Design review of a minibinder against the ribonuclease P protein component

This site on the ribonuclease P protein component from Alphaproteobacteria mixes flexible, positively charged lysines and arginines with a few hydrophobic side chains and an exposed loop. A binder has to cover the nonpolar surface while compensating the polar groups for the water it displaces. All structures and binding effects here come from computational prediction, not from experiment.

Target sequence: MINKIRLRKDFINIQNNGNKNVCSSFIIQSYKNNSHNQPSRFGFTASKKVGGAVVRNKAKRRMRELVYSLKDRFKEFGYDYVLIARKNIVDKKFEDLKKDLNNTLKKMFP

The starting design, a helical binder of 75 residues: NEEIEELVEEIGDEMLDTQYEYLDQLAEATSLSEKKSILSSFSSELNSMLSANPEIAYQLEEMKEMLIDGFEAKI

The predicted pose of the binder on its target:
Amino acid sequence: MINKIRLRKDFINIQNNGNKNVCSSFIIQSYKNNSHNQPSRFGFTASKKVGGAVVRNKAKRRMRELVYSLKDRFKEFGYDYVLIARKNIVDKKFEDLKKDLNNTLKKMFP
Amino acid sequence: NEEIEELVEEIGDEMLDTQYEYLDQLAEATSLSEKKSILSSFSSELNSMLSANPEIAYQLEEMKEMLIDGFEAKI
């Protein structure tokens, strides 16, 4: 189960004050919120650059499944993460997306 | 209203993406004058997004202000 970021102000804070790591299929923003006892939370965004409404919903769904598939590689507590869809996410094989995420997480948490 | 909430989410995602793109431009700027010009363009584009969507503009006014403030803080 993934705890979701729901408030617009939280997305804004993460983008203004967090770190970003870019790959071809998505961007991961991360923000250490100093709430050590709070489970880490996840947000997902997709703009019109990715496509129409159906394509954007698919992209968000793929990113949620991707996070779930590697959930033990994220910090369990005290972080807010936002994944931003890029155009390539809808056409890549899921296993290639998992490799991309795993490599990105290695850079984020060496 | 589900249609209104979907539009607010869509425009909110666009506003975040717009700031992201302008932050990339800001990172390449070398002078204060250039950075202030980028801020002005960013602010204008956010205003245009809200003017184009008057039925939800008031729900996103605070988001616009927070994005502009966060952008300005990086100059």

The binder meets the target with helices 1 and 3. Each candidate carries mutations made to the baseline, meaning the best binder so far.

The first candidate changes tyrosine 20 to serine, and predicted binding rises. The helix 1 tyrosine lies against target Lys20 and Ile27, whereas serine only grazes target Gln15 and Lys20, though later models show it hydrogen bonding to that lysine. A small polar group may fit here more easily than a ring. Ser20 is kept.

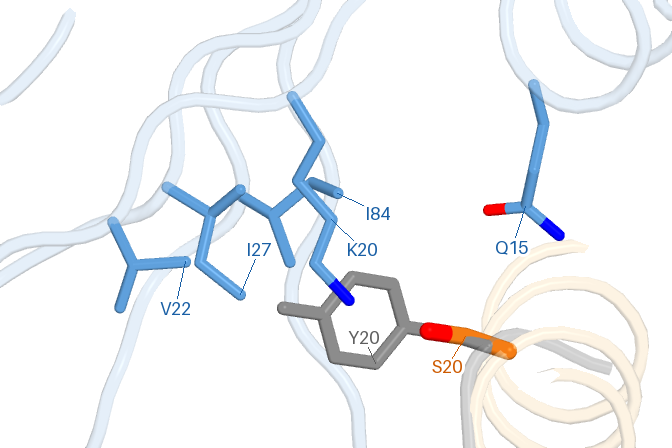
Tyrosine 20 to serine, with the old side chain gray, the new one orange, and target residues including Lys20 and Ile27 blue. These views use one predicted model apiece and draw its polar contacts as dashes; a bond that most other predictions lack is treated as absent in the text.

After mutation of glutamate 14 to aspartate and aspartate 17 to valine, the binder is predicted to hold on more tightly. On helix 1, Asp14 keeps the hydrogen bond to the backbone of target Lys48 but no longer rests on target Ser47. Val17 still covers that serine, giving up a salt bridge to target Lys49. Compact side chains may suit this loop, though neither mutation is tested alone. Both join the baseline.

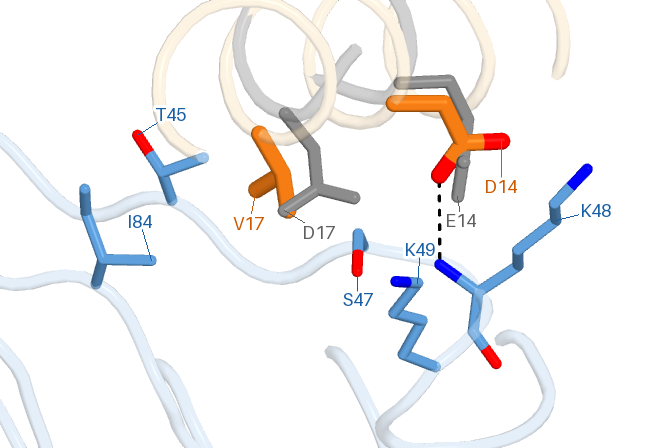
Glutamate 14 to aspartate and aspartate 17 to valine, beside target Ser47, Lys48 and Lys49.

Changing aspartate 14 to tyrosine is expected to weaken binding. The ring spreads across target Ser47, Lys48 and Lys49, but the hydrogen bond to the Lys48 backbone disappears, as does the one from binder Asp13 to target Ala46. Extra packing apparently cannot replace these bonds, and Asp14 stays.

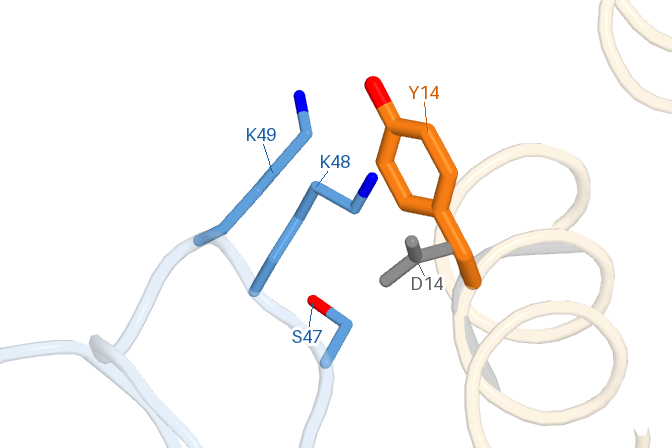
Aspartate 14 to tyrosine, with target Ser47, Lys48 and Lys49.

When aspartate 14 to glutamine and leucine 16 to serine are modelled together, the complex is greatly destabilized. In the baseline, Asp14 bonds to the target loop and Leu16 sits against target Phe11, Ile12 and Thr45. The candidate cannot be placed reliably, so the loss of hydrophobic cover is only a plausible cause. Neither mutation is kept.

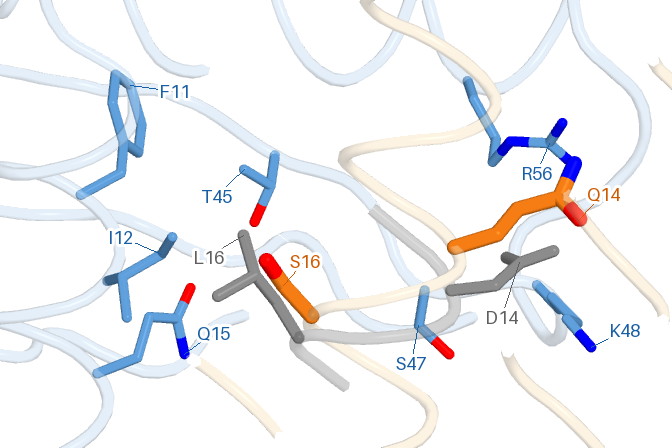
Leucine 16 to serine and aspartate 14 to glutamine, with target Phe11, Ile12, Thr45 and Lys48.

Relative to the baseline, serine 20 to tyrosine with glycine 70 to lysine sharply lowers predicted affinity. Ser20 had hydrogen bonded to target Lys20, and Gly70 on helix 3 had just brushed target Asn16. No dependable binding arrangement emerges. Restored bulk and added positive charge could both contribute, and the pair is dropped.

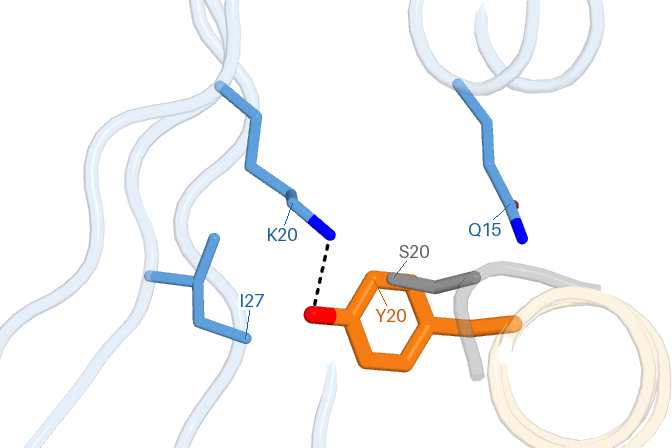
Serine 20 to tyrosine, near target Gln15, Lys20 and Ile27.

The next mutations are leucine 23 to lysine and methionine 63 to lysine. What follows is a severe impairment of computed binding. Baseline Leu23 lightly touches target Gln15, while Met63 on helix 3 rests on target Arg8 and Ile12. The new contacts are uncertain, but the basic surface may repel the lysines. The baseline stands.

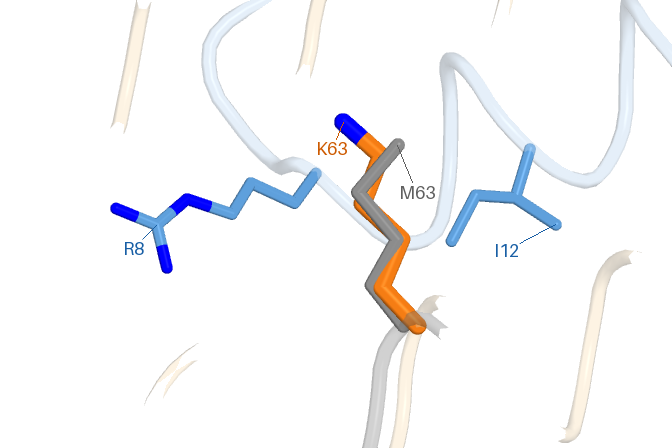
Methionine 63 to lysine, with target Arg8 and Ile12.

Predicted binding drops steeply given aspartate 24 to isoleucine and leucine 67 to valine. Position 24 on helix 1 trades its salt bridge to target Lys20 for contact with target Val22, while Val67 on helix 3 still reaches target Ile12. Binder Glu10 gains a salt bridge to target Lys48, but the links from binder Glu9 to target Lys60 and binder Asp13 to target Ala46 break. These polar losses may outweigh the gains, and the candidate is set aside.

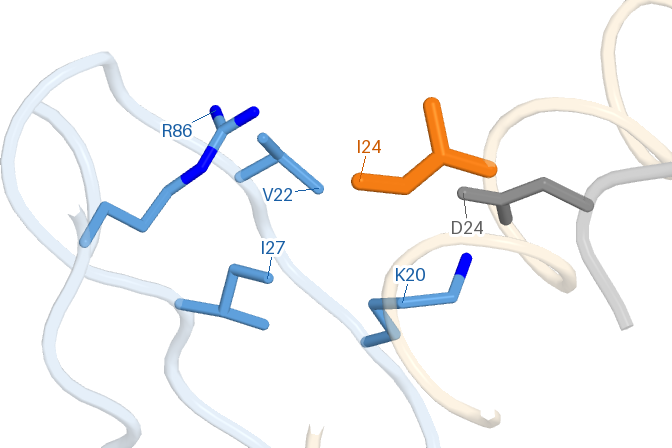
Aspartate 24 to isoleucine, near target Lys20 and Val22.

After glutamate 9 to serine and glutamate 10 to serine, the modelled binder holds about as tightly as the baseline. Their respective salt bridges to target Lys60 and Arg56 vanish, leaving only a glancing contact between Ser10 and the arginine. These pairs early in helix 1 may be worth little because water competes for the charges. The baseline keeps its glutamates.

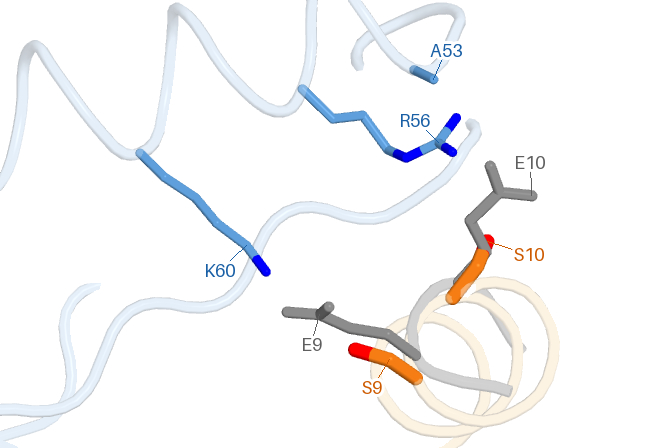
Glutamates 9 and 10 to serine, with target Ala53, Arg56 and Lys60.

The expectation for glutamine 19 to glutamate with lysine 74 to phenylalanine is much weaker binding. Gln19 had hydrogen bonded to target Gln15 and Asn16, and Lys74 to the backbone of that asparagine. The binder now sits differently, with Glu19 paired to target Lys20 and Phe74 lacking a lasting partner. The original bonds may help set its orientation, and both original residues stay.

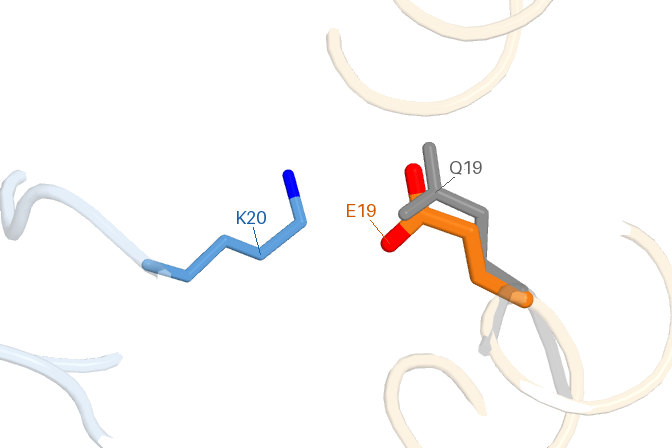
Glutamine 19 to glutamate near target Lys20, with the old binder laid onto the new pose.

Modelling glutamate 21 to alanine with lysine 74 to proline strongly destabilizes the complex. Ala21 loses the salt bridge to target Lys49, and Pro74 loses the hold on target Asn16. Proline may also distort the end of helix 3. The effects cannot be separated, and neither mutation is retained.

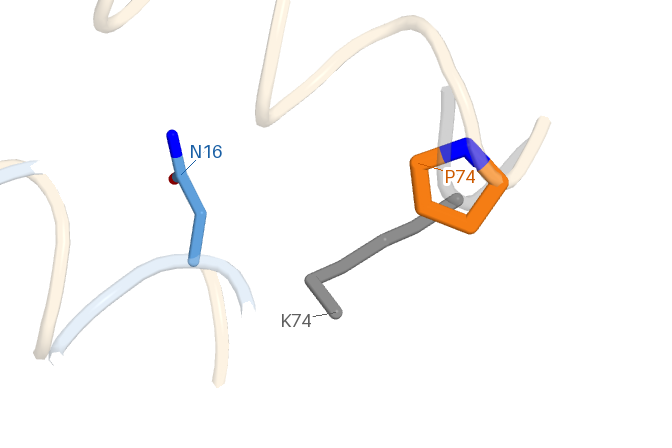
Lysine 74 to proline, beside target Asn16.

Against the baseline, leucine 23 to phenylalanine with leucine 67 to methionine raises predicted affinity. Where Leu23 hardly reached target Gln15, Phe23 lies against both Gln15 and Asn16. Met67 maintains contact with target Ile12, and binder Asp14 gains a salt bridge to target Arg56. Broader cover of the target helix may explain the gain, but the credit belongs to the pair, and both are carried forward.

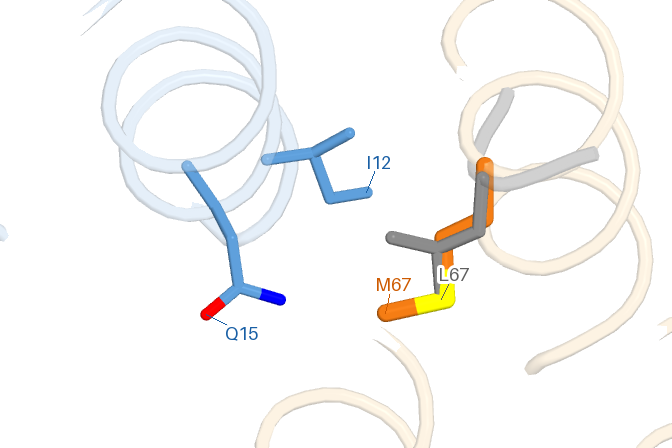
Leucine 67 to methionine, with target Ile12 and Gln15.

The binder next takes aspartate 13 to histidine and serine 20 to threonine. The predicted result is a large impairment, with no trustworthy placement on the target. Baseline Asp13 fits against target Thr45 and Ala46, bonds to the latter's backbone and pairs with target Lys60, while Ser20 bonds to target Lys20. Histidine removes the negative charge and threonine adds a branch, so either could interfere. Both are discarded.

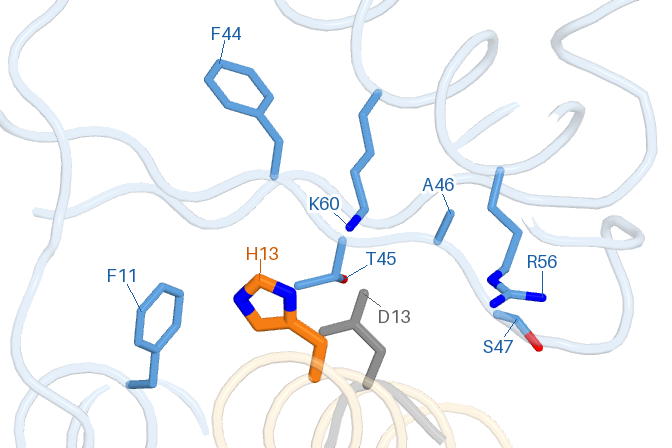
Aspartate 13 to histidine, among target Thr45, Ala46 and Lys60.

Given leucine 16 to valine alone, computed binding falls sharply. Valine keeps the backbone hydrogen bond to target Gln15 and the contact with target Thr45, but no longer reaches target Phe11 or Ile12. Binder Asp14 also loses its salt bridge, and binder Phe23 its contact with Gln15. Leucine's reach into the hydrophobic patch appears to seat helix 1, and Leu16 stays.

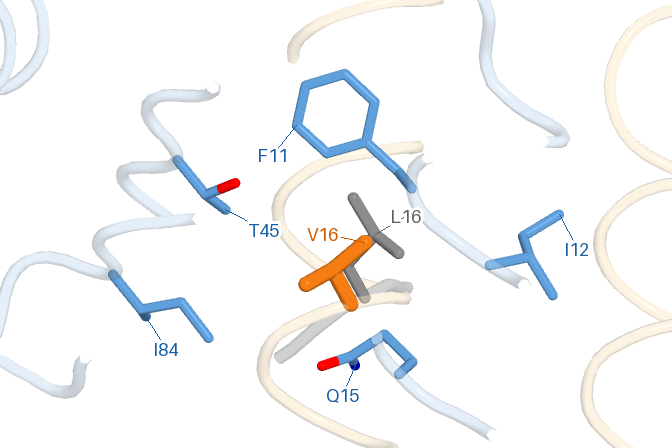
Leucine 16 to valine, with target Phe11, Ile12, Gln15 and Thr45.

After valine 17 to tyrosine and methionine 66 to leucine, the binder is predicted to hold more loosely. Tyr17 touches target Lys49 as well as Ser47, and Leu66 on helix 3 covers target Lys9 and Ile12 as methionine did. However, binder Asp14 parts from target Arg56 and binder Leu16 from target Thr45, suggesting a shift in helix 1. The baseline is unchanged.

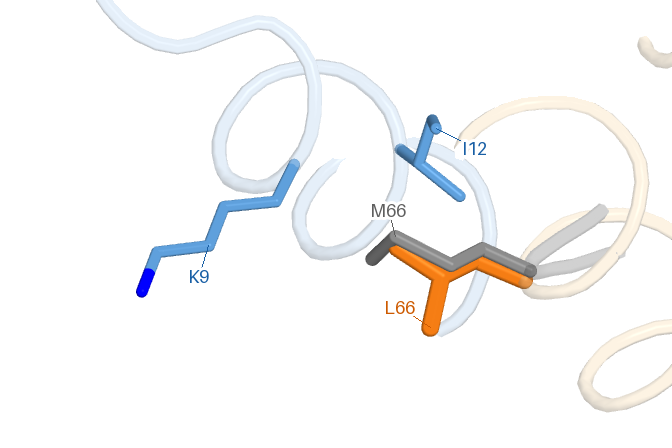
Methionine 66 to leucine, beside target Lys9 and Ile12.

Aspartate 24 to tryptophan is expected to weaken binding greatly. The salt bridge to target Lys20 gives way to a marginal contact, binder Leu16 comes off target Ile12 and Thr45, and binder Asp14 loses target Arg56. Replacing this acid with a hydrophobic group seems to disturb distant contacts, as in the isoleucine candidate. Asp24 remains.

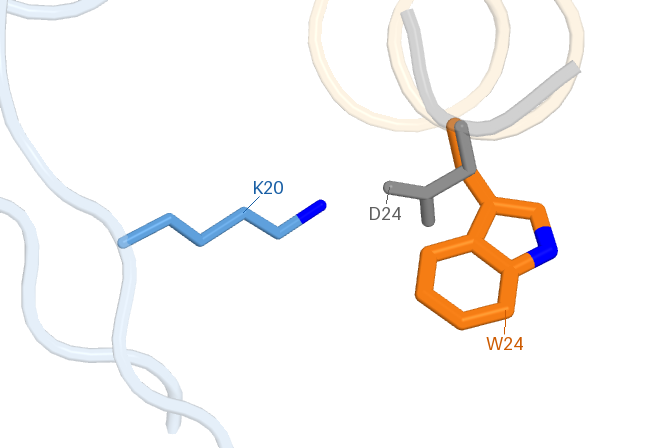
Aspartate 24 to tryptophan, beside target Lys20.

With glutamate 6 to aspartate and glutamate 21 to leucine, the modelled complex is destabilized. Position 6 has no persistent target partner in either form. Leu21 leans on target Lys49 but cannot form glutamate's salt bridge, which is the likelier cause. Neither mutation is adopted.

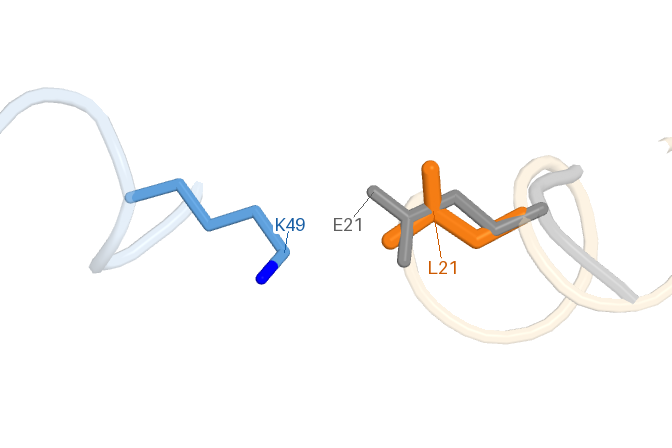
Glutamate 21 to leucine, beside target Lys49.

Compared with the baseline, aspartate 13 to serine with leucine 16 to isoleucine lowers predicted affinity. Ser13 only skims target Thr45, Ala46 and Ser47, without the backbone bond or the bridge to target Lys60. Ile16 retains target Phe11 and Thr45 but misses Ile12, and binder Asp14 loses its salt bridge. Both charge and shape may matter, and the pair is not kept.

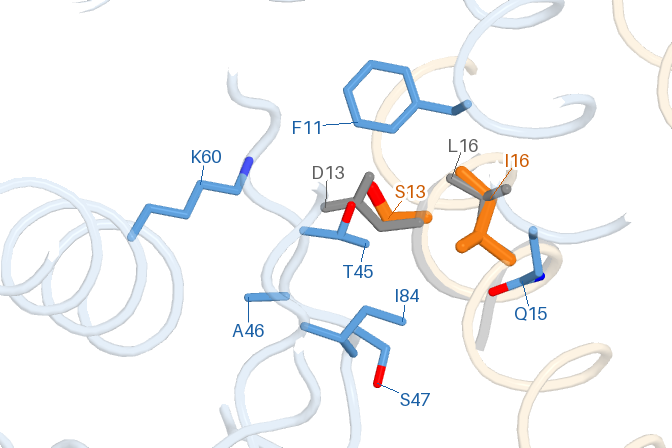
Leucine 16 to isoleucine and aspartate 13 to serine, with target Phe11, Thr45, Ala46 and Lys60.

Another candidate changes methionine 67 to glutamate, with essentially no net effect on computed binding. Glutamate still rests on target Ile12, presumably through its methylene groups. Binder Asp13 gains a salt bridge to target Arg8 and the Met66 backbone bonds to target Asn16, perhaps offsetting packing lost by binder Phe23, Leu60 and Lys74. Met67 stays.

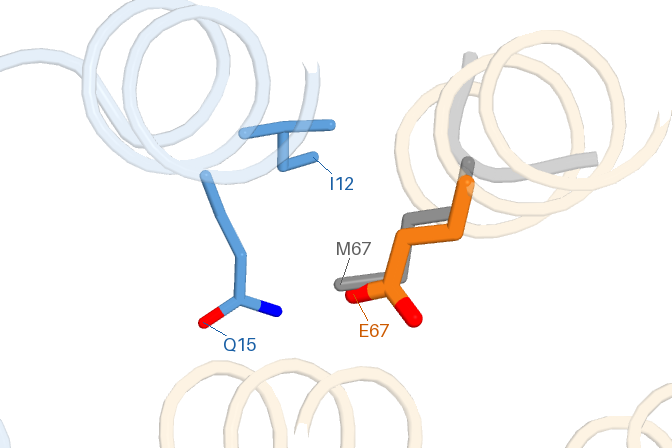
Methionine 67 to glutamate, with target Ile12 and Gln15.

Predicted binding drops given leucine 16 to phenylalanine and serine 20 to alanine. Phe16 extends to target Val82 and Ile84 but leaves Ile12, and Ala20 keeps only the backbone bond to target Lys20. Binder Asp13 gains a hydrogen bond to target Thr45 while losing its close packing and its bond to target Ala46. The larger ring may displace this neighbor, though the missing hydroxyl could also count. The baseline holds.

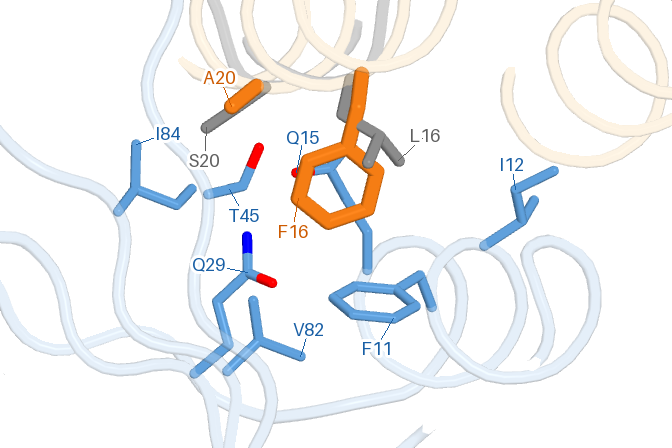
Leucine 16 to phenylalanine and serine 20 to alanine, with target Phe11, Thr45, Val82 and Ile84.

The best design overall carries Asp14, Val17, Ser20, Phe23 and Met67. It is predicted to bind far better than the starting design, and its interface is modelled with confidence.

Final sequence: NEEIEELVEEIGDDMLVTQSEYFDQLAEATSLSEKKSILSSFSSELNSMLSANPEIAYQLEEMKEMMIDGFEAKI

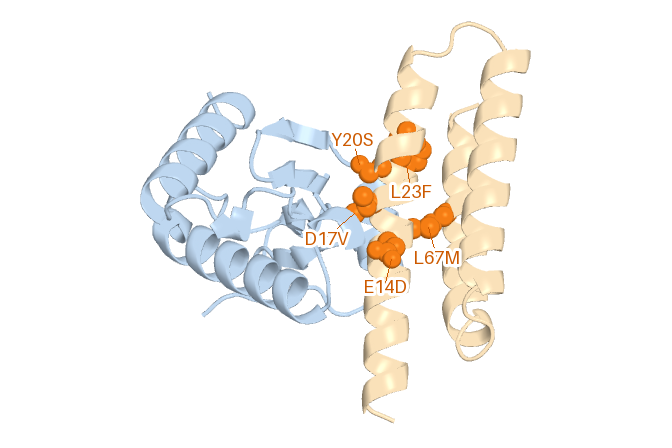
The final complex, with the target pale blue, the binder pale orange and side chains that differ from the start as orange spheres.

The predictions favor an interface centered on binder Leu16, which spans target Phe11, Ile12 and Thr45. Around it they favor acids with specific partners: binder Asp13 and Asp14 at the backbone of target Ala46 and Lys48, binder Asp24 at target Lys20, and probably binder Glu21 at target Lys49. Small, polar serine suits position 20. Paired mutations also support a compact Val17, Phe23 together with Met67, and hydrogen bonding side chains at 19 and 74 facing target Asn16. Helix 3 covers target Ile12 with methionines, although position 67 accepts glutamate, and the acids at binder positions 9 and 10 appear dispensable.

The predictions disfavor shortening Leu16 and replacing Asp14 or Asp24 with aromatic rings. Less directly, they argue against bulk at binder positions 17 and 20 and against new lysines facing this basic surface. Above all, they favor added packing only where it leaves the central leucine seated and the hydrogen bonds to the target loop intact.